Target, L-dopachrome isomerase from Gammaproteobacteria: MPYLKIDTNVSLSYDQKEELMIACSQLLSQLLQKPENYVMISVRAGAHMLFGGTTDPCAYLEFKSLGLPESSTPVFSEAVTKLLAKHTEIDKSRIYTEFSAPERHMWGWNGGTF

Starting antibody Fv: VH: QVQLQQSGPGLVKPSGTLSLTCAVSGASISEFKYMSWVRQSPGRGLEWIGGIFYFGVSFYSPSLKSRVTMSVDQPKNQFSLHLTSVTAADTAVYYCARIHLEDFYWGQGTLVTVSS VL: DIQLTQSPSSLSVSVGDRVTITCRASQAIDNFLAWYQQKPGKAPKLLLYAADKLQSGVPSRFSGSGSGTDFTLTISSLQPEDFATYYCQHYGIYWFFGGGTKVEIK

Co-folded model of the target and the binder:
């Protein structure tokens, strides 16, 4: 039930997006100790974004999972930031990540909830 | 059958560099995702050194991070540990390991002695 | 930084005794906690993972429980082959190990 959404103003090719999504999926699987087949990654590249008054490269990430351990979010932030910076040229200071752990009944799957 | 086979010298001189390699068989390191090194000494017990993702992102123990690097060689299906400026305190049995879900794989262990 | 404190550091016990070993985390953690058995000259052997899940091939006399900061390993009736040192570990990205508990013959 892990989900990572990536919004960035950086343009990425089809192959660059695919490579990034595959790496993120495997990263979340390890970070959360969940099977990769439960992981969803979304990349929205080339977005129209302003941060700190400039259109310089930036990104906003939404990192969601059932049972996300709050004590581990510093590690999660470090890992997703390193990965994104490696696949783009975005400065780590221009990357925001929001973490959330939805309650089970607020997360739908297969026509039901958890 | 997945196996982790360690190699590297068992004797290192003080101020030198400790270098160990872990070869993976029965799976690719891209399937492993994240792989770690651990050491064990009589005075320190079991100590995590660091870990590395197959795509090159690494995390190190705060106490060792100034002296440690890790690398991945995907074509050879191997990952490696380098610890610089070693002293007698770095004498230990070194293990490579991979833990994901129910899969716990450990190398056979390598005793590395730091001595003149 | 997470520290795992095992207690007791050693036990002197007899075959057939019920043995309980505790692992306390310095702050609340998830359930990615493993227990290992180690005999001299050997690599650690996994007993339990995810706090309470028994590894394949491990006897059912071993069990685990706990959450948050307090985790336990229980041996319901100690056997001669169970004299060893036991370690807890928190795993994920950063790994932390307990200091060990030596279980020896009374």
């Amino acid at each position: 039930m892990p989900y990572l959404k990536i919004d960035t103003n950086v343009s990425l090719s089809y192959d660059q997006k695919e490579e990034l999504m595959i790496a993120c999926s495997q990263l979340l699987s390890q970070l959360l100790q969940k099977p990769e087949n439960y992981v969803m990654i979304s990349v929205r590249a080339g977005a129209h974004m302003l941060f700190g008054g400039t259109t310089d490269p930036c990104a906003y990430l939404e990192f969601k999972s059932l049972g996300l351990p709050e004590s581990s979010t510093p590690v999660f932030s470090e890992a997703v930031t390193k990965l994104l910076a490696k696949h783009t040229e975005i400065d780590k200071s221009r990357i925001y990540t929001e973490f959330s752990a939805p309650e089970r009944h607020m997360w739908g799957w297969n026509g039901g909830t958890f | 059958q997945v196996q982790l086979q360690q190699s590297g010298p068992g004797l290192v001189k003080p101020s030198g560099t400790l270098s160990l390699t872990c070869a993976v068989s029965g799976a690719s390191i891209s399937e492993f995702k994240y792989m770690s090194w651990v050491r064990q000494s009589p005075g320190r017990g079991l100590e995590w050194i660091g870990g590395i993702f197959y795509f090159g992102v690494s995390f190190y123990s705060p106490s060792l991070k100034s002296r440690v690097t890790m690398s991945v060689d995907q074509p050879k299906n191997q990952f490696s540990l380098h610890l610089t400026s070693v002293t007698a305190a770095d004498t230990a049995v070194y293990y490579c390991a991979r833990i994901h879900l129910e899969d716990f794989y450990w190398g056979q262990g390598t005793l590395v002695t730091v001595s003149s | 930084d997470i520290q795992l404190t095992q207690s007791p550091s050693s036990l002197s016990v007899s075959v057939g005794d019920r043995v309980t070993i505790t692992c306390r985390a310095s702050q609340a953690i998830d359930n990615f906690l493993a227990w290992y058995q180690q005999k001299p000259g050997k690599a650690p052997k996994l007993l339990l993972y995810a706090a309470d899940k028994l590894q394949s091939g491990v006897p059912s006399r071993f069990s685990g429980s706990g959450s948050g900061t307090d985790f336990t390993l229980t041996i319901s009736s100690l056997q001669p082959e169970d004299f060893a040192t036991y370690y807890c570990q928190h795993y994920g990205i950063y790994w932390f190990f307990g200091g060990g508990t030596k279980v020896e013959i009374k």

The site is largely helical. It spans Ile22 to Glu36, including a loop at Gln33 to Pro35, and a second stretch from Pro69 to Lys86. Numbering is sequential along each chain. Binder residues carry VH or VL, and all others are the target's. Every structure and binding effect here is a computational prediction, not a measurement. Each mutant is built on the baseline, the best design so far.

Problem. Evaluate the effect of VH Tyr54Thr with VH Phe55Ile, both in CDR-H2, on affinity.

Solution. No discernible effect is predicted. VH Thr54 gives up the tyrosine's hydrogen bond and packing with Gln26, while VH Ile55 keeps Ala23 but loses Leu83. Those lost contacts seem dispensable. The baseline stands.

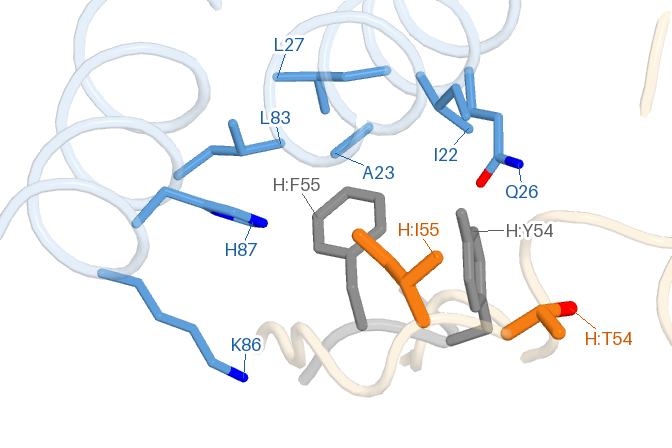
VH Tyr54Thr and Phe55Ile near Ala23, Gln26 and Leu83, with old side chains gray, new ones orange and target residues blue. Each close-up shows one of several predicted models, with close polar atoms joined by dashes; some don't hold up in repeat predictions, and the text doesn't count them.

Problem. VL Ile93Leu, in CDR-L3, would impair recognition of the target. True?

Solution. Not true; predicted recognition improves. Isoleucine packs against Gln30 and Leu31, leucine against Leu27 and Leu31. Branching farther from the backbone probably fits this hydrophobic helix face better. This mutant becomes the baseline.

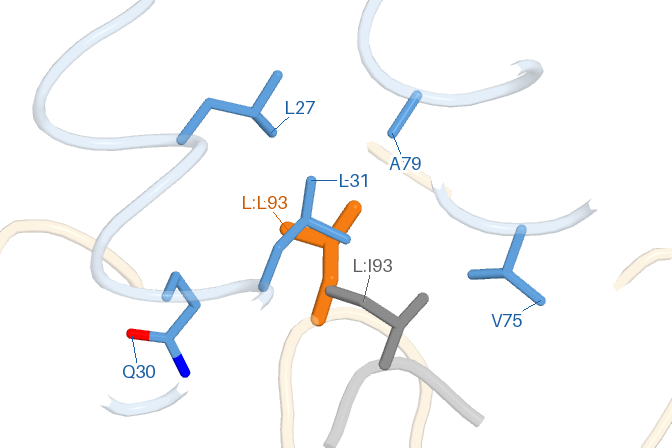
VL Ile93Leu beside Leu27, Gln30 and Leu31.

Problem. What happens to binding with VH Tyr54Met and VH Phe59Tyr, both in CDR-H2?

Solution. It likely stays put in the model. VH Met54 lets go of Gln26. VH Tyr59 preserves the ring's contacts with Leu27, Ala79 and Lys82, and its hydroxyl bonds to the Ala79 backbone. Gains and losses may cancel, or both may be small. Neither replacement is kept.

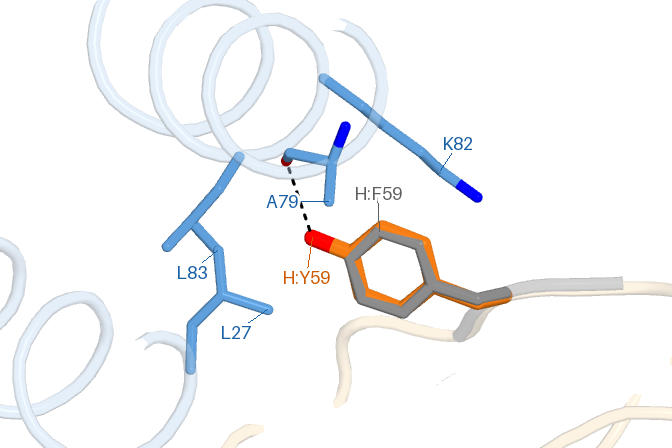
VH Phe59Tyr beside Leu27, Ala79 and Lys82.

Problem. Should VL Ile29Leu in CDR-L1, with VL Leu93Gln, bind worse than the baseline?

Solution. Yes, far worse by prediction. VL 29 only grazes Ser71 either way. VL Gln93 trades Leu27 for Val75 while keeping Leu31, and VL Gly92 loses its backbone bond to Gln30. A polar amide on a hydrophobic patch is the plausible cause, though it is not isolated.

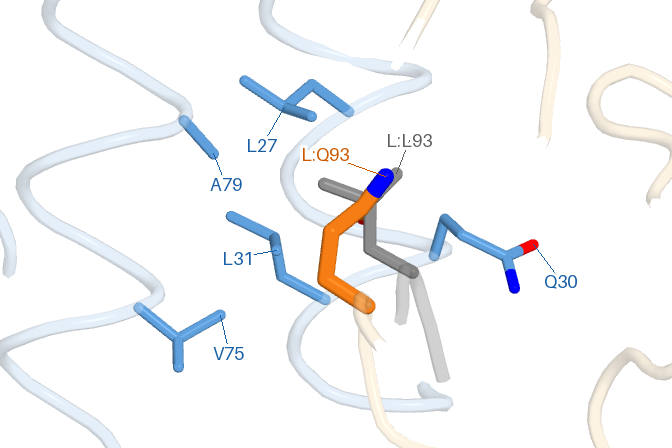
VL Leu93Gln near Leu27, Leu31 and Val75.

Problem. Is binding enhanced by VL Tyr91Asp with VL Gly92Ser, in CDR-L3?

Solution. No, predicted binding is diminished. VL Asp91 swaps ring packing on Gln33 for a backbone hydrogen bond, and VL Ser92 adds a bond to the Leu31 backbone. However, CDR-H2 loses contacts with Gln26, Leu27 and Leu83. The new polar bonds apparently cannot repay the lost packing.

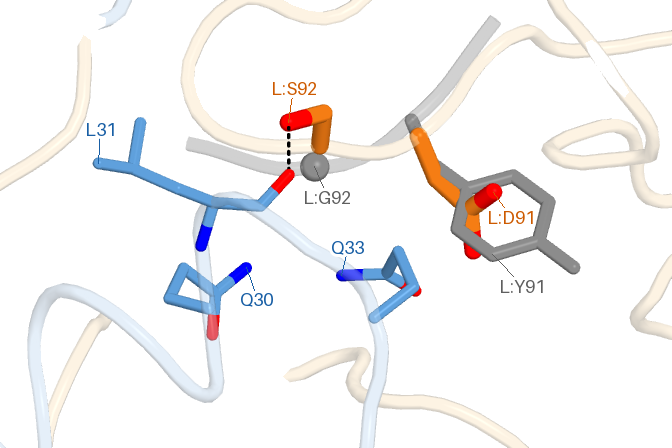
VL Tyr91Asp and Gly92Ser beside Gln30, Leu31 and Gln33.

Problem. Tell me whether VH Tyr54Phe with VL Tyr94Ile, in CDR-L3, affects binding.

Solution. It seems to: modelled binding weakens. VH Phe54 still rests on Gln26 without the hydrogen bond, and VL Ile94 still touches Val75. Earlier mutants shed that bond without net cost, so suspicion falls on the isoleucine, but the contacts do not settle it.

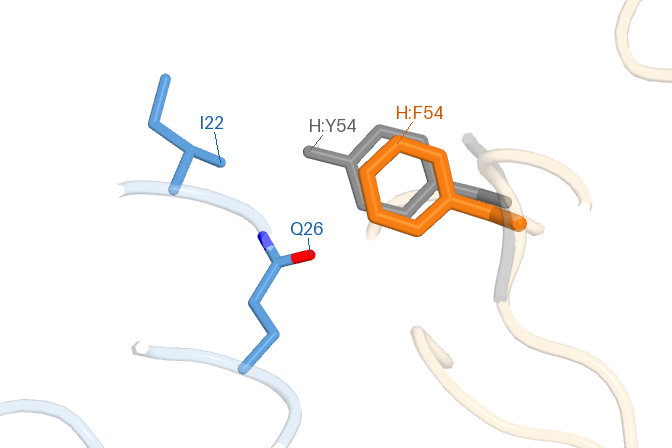
VH Tyr54Phe beside Ile22 and Gln26.

Problem. Evaluate the effect of VH Val57Leu, in CDR-H2, on affinity.

Solution. Predicted affinity is about the same. The longer side chain keeps Leu83 and exchanges Lys86 for Lys82, while VH Phe59 and VL Leu93 slip off Leu27. Packing seems rearranged more than improved, and the baseline stays.

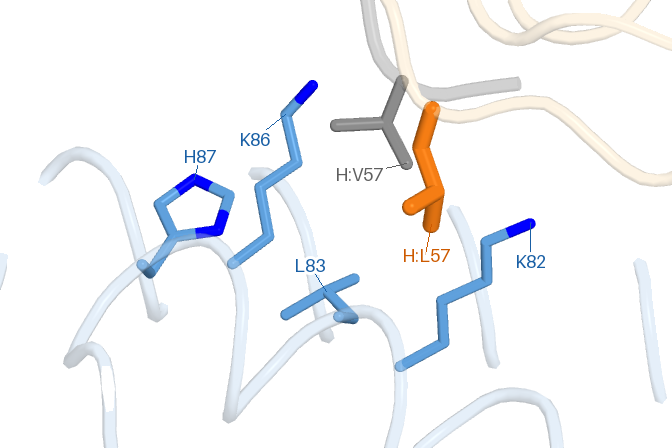
VH Val57Leu near Lys82, Leu83 and Lys86.

Problem. VH Phe59Ser with VL Gln27Phe, in CDR-L1, would impair recognition. True?

Solution. True, predicted recognition is severely impaired. The VH Phe59 ring spans Leu27, Ala79 and Lys82, whereas serine only brushes Lys82. VL Phe27 packs against Ser71 where glutamine bonded to its backbone. Removing a ring that bridges two helices probably costs most, although both replacements may contribute.

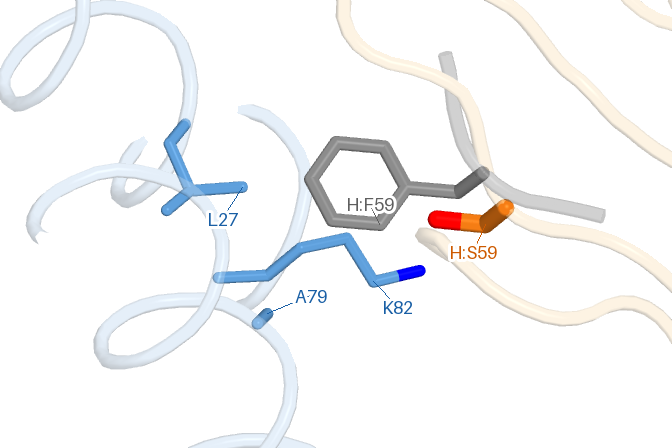
VH Phe59Ser near Leu27, Ala79 and Lys82.

Problem. What happens to binding with VL Gly92Arg?

Solution. It is expected to go down. The backbone bond to Gln30 survives, and VH Lys33 even gains a salt bridge to Glu36, so the contacts do not explain the decline. The loop may need glycine's small size or unusual backbone freedom.

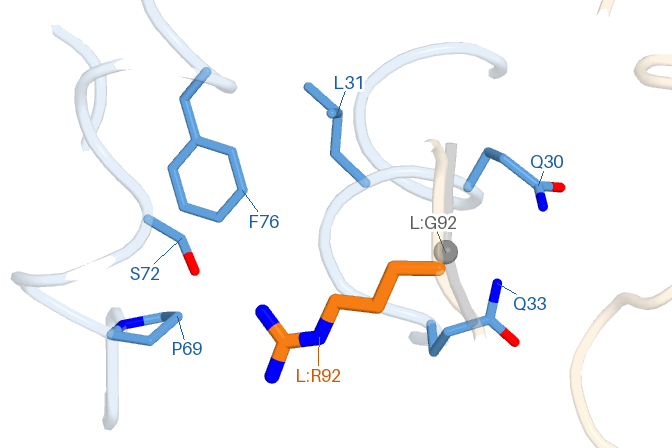
VL Gly92Arg near Gln30, Leu31 and Gln33.

Problem. Should VH Phe53Gln in CDR-H2, with VH Ile99Gln in CDR-H3, bind worse than the baseline?

Solution. Yes, worse in the prediction. VH Phe53 lies across Gln26, Leu27 and Gln30; glutamine makes only glancing contacts, and VH Tyr54 also leaves Gln26. VH Gln99 adds hydrogen bonds to Gln30 and Gln33, which apparently cannot substitute for a broad aromatic face.

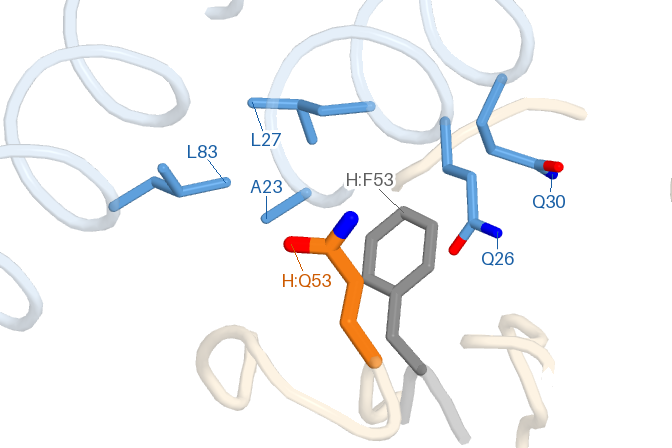
VH Phe53Gln near Gln26, Leu27 and Gln30.

Problem. Is binding enhanced by VH Tyr34Asn, in CDR-H1?

Solution. No, computed binding is diminished. Asparagine hydrogen-bonds to Gln30 where tyrosine packed against it. Despite some gains elsewhere, VH Phe53 loses Gln26, VL Gly92 loses Gln30 and VL Leu93 loses Leu27. The ring may help seat the neighboring loops.

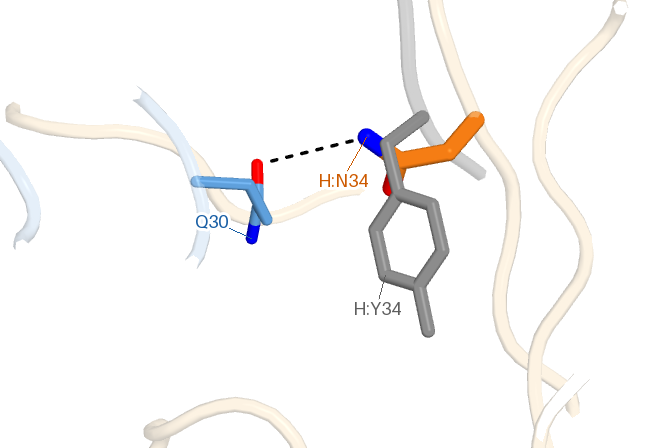
VH Tyr34Asn beside Gln30.

Problem. Tell me whether VH Val57Leu with VL Phe32Asn, in CDR-L1, affects binding.

Solution. It seems to: predicted binding improves. VH Leu57 again shifts from Lys86 to Lys82. VL Asn32 retains the contact with Gln33 and adds a hydrogen bond to the backbone of target Leu32. Since VH Val57Leu alone was neutral, the asparagine probably makes the difference, perhaps jointly with it. Both enter the baseline.

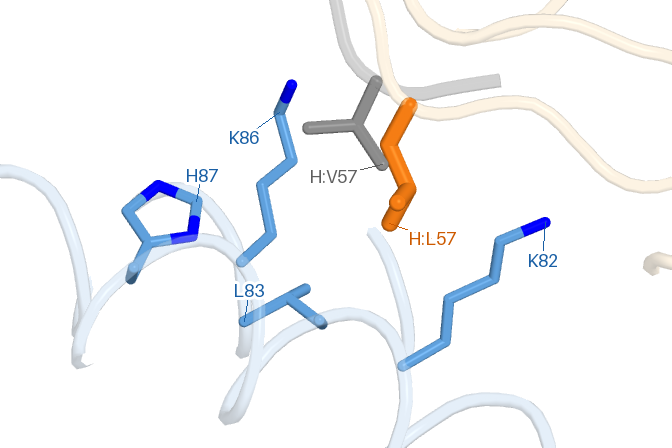
VH Val57Leu beside Lys82 and Leu83.

Problem. Evaluate the effect of VH Tyr34Asp with VL Tyr91Ile on affinity.

Solution. Predicted affinity decreases sharply. VH Asp34 scarcely reaches Gln30, although VL Ile91 keeps Gln33. Contacts with Gln26, Pro69 and the Leu32 backbone also disappear. This fits a need for the VH 34 ring, but the two replacements cannot be separated.

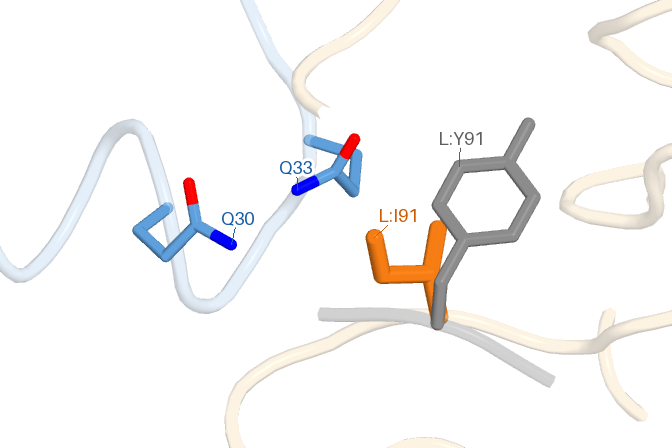
VL Tyr91Ile near Gln30 and Gln33.

Problem. VH Phe55Ser with VL Gly92Tyr would impair recognition. True?

Solution. True, and the predicted loss is large. VH Ser55 abandons Ala23, and VH Phe53 and VH Tyr54 come off Gln26. VL Tyr92 gains packing on Leu31, Val75 and Phe76, but its bulk may push the binder out of position. Losing the hydrophobic side chain at VH 55 could also matter.

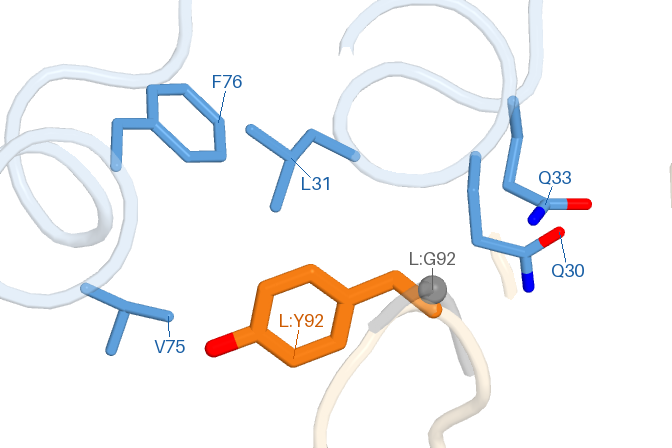
VL Gly92Tyr near Leu31, Val75 and Phe76.

Problem. What happens to binding with VL Ala28Leu and VL Asp30Tyr, in CDR-L1?

Solution. It likely stays put in the model. VL 28 keeps its backbone bond to Ser71. VL Tyr30 extends beyond Pro69 to Leu32 and Gly67, bonding to the Gly67 and Leu68 backbone, but VL Asn32 loses its bond to Leu32. The exchange seems even, and neither replacement is kept.

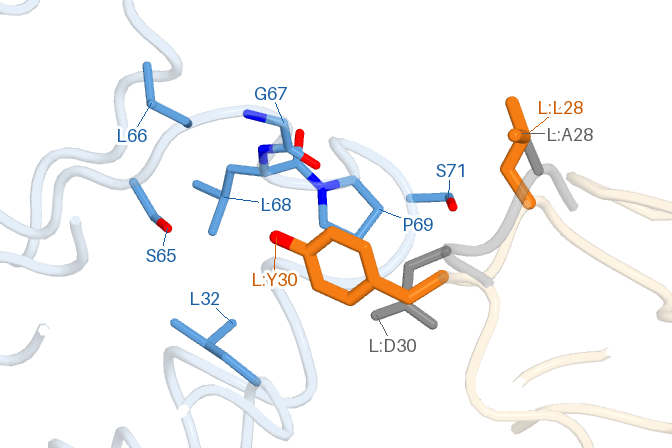
VL Ala28Leu and Asp30Tyr near Leu32, Gly67, Pro69 and Ser71.

Problem. Should VH Phe53Ile bind worse than the baseline?

Solution. Yes, it is predicted to bind far worse. Where the ring covered Gln26, Leu27 and Gln30, isoleucine merely skims Leu27, which VH Phe59 and VL Leu93 also lose. Hydrophobicity alone seems insufficient; the ring's reach and flat shape probably matter.

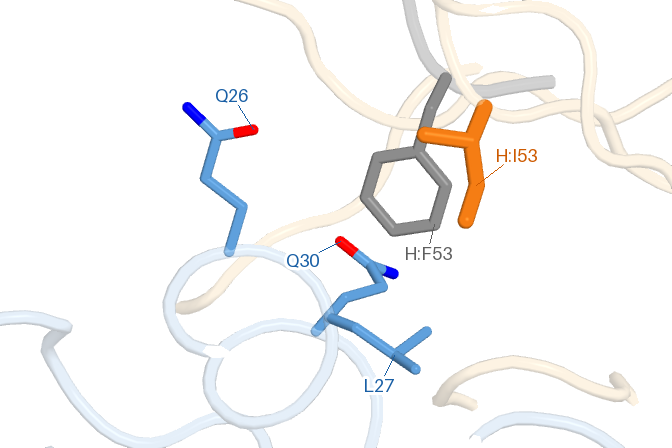
VH Phe53Ile near Gln26, Leu27 and Gln30.

Problem. Is binding enhanced by VH Leu101Asp, in CDR-H3, with VL Tyr94Arg?

Solution. No, predicted binding is greatly diminished. In the baseline, VH Leu101 nestles against Gln33, Lys34 and Pro35, while VL Tyr94 touches Val75 and bonds to Glu78. The mutant has no reliable modelled placement, so its contacts are unknown. Charges may be unwelcome at either packing position.

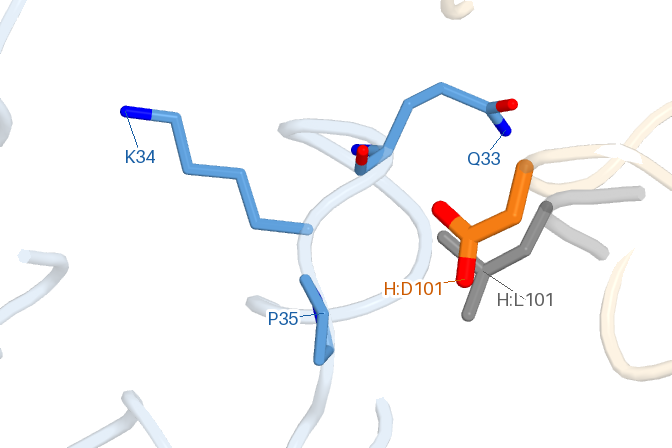
VH Leu101Asp with Gln33, Lys34 and Pro35.

Problem. Tell me whether VH Ser58Asp, in CDR-H2, with VL Tyr94Leu affects binding.

Solution. It seems to: computed binding improves. VH Asp58 keeps the backbone bond to Lys82 and adds a salt bridge to it. VL Leu94 holds Val75 but forfeits the bond to Glu78. Charge pairing is a plausible source of the gain, though neither replacement is tested alone. Both are kept.

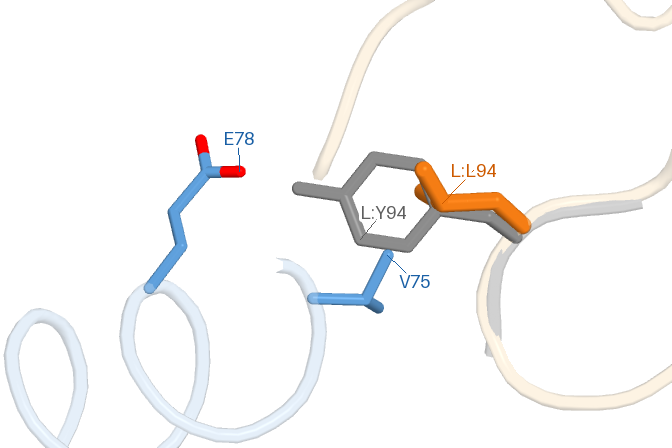
VL Tyr94Leu beside Val75 and Glu78.

That mutant is the best overall, predicted to bind far better than the start. It carries VH Val57Leu and Ser58Asp, and VL Phe32Asn, Ile93Leu and Tyr94Leu.

Final design: VH: QVQLQQSGPGLVKPSGTLSLTCAVSGASISEFKYMSWVRQSPGRGLEWIGGIFYFGLDFYSPSLKSRVTMSVDQPKNQFSLHLTSVTAADTAVYYCARIHLEDFYWGQGTLVTVSS VL: DIQLTQSPSSLSVSVGDRVTITCRASQAIDNNLAWYQQKPGKAPKLLLYAADKLQSGVPSRFSGSGSGTDFTLTISSLQPEDFATYYCQHYGLLWFFGGGTKVEIK

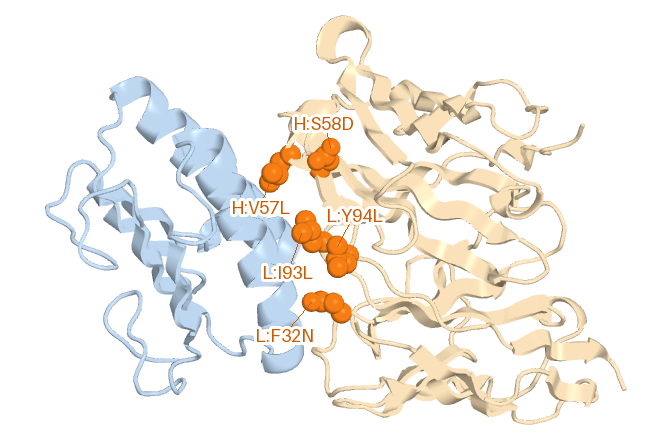
The final complex, target pale blue and binder pale orange, with side chains that differ from the start as orange spheres.

The predictions favor close packing on the target's helices: aromatic rings at VH 53 and VH 34 around Gln26, Leu27 and Gln30, probably another at VH 59 over Ala79 and Lys82, and leucine at VL 93 against Leu31. They favor glycine at VL 92, whose backbone bonds to Gln30.

With less certainty, they favor an acid at VH 58 facing Lys82, leucine at VL 94 on Val75, and VH Leu101 and VL Tyr91 around Gln33. Asparagine suits VL 32, although its bond to Leu32 is absent from the final model. VH 54, VH 57 and the VL 28 and VL 30 pair appear more tolerant.

The predictions discourage shrinking the central rings, adding a side chain at VL 92, and trading hydrophobic packing for polar groups merely to gain hydrogen bonds.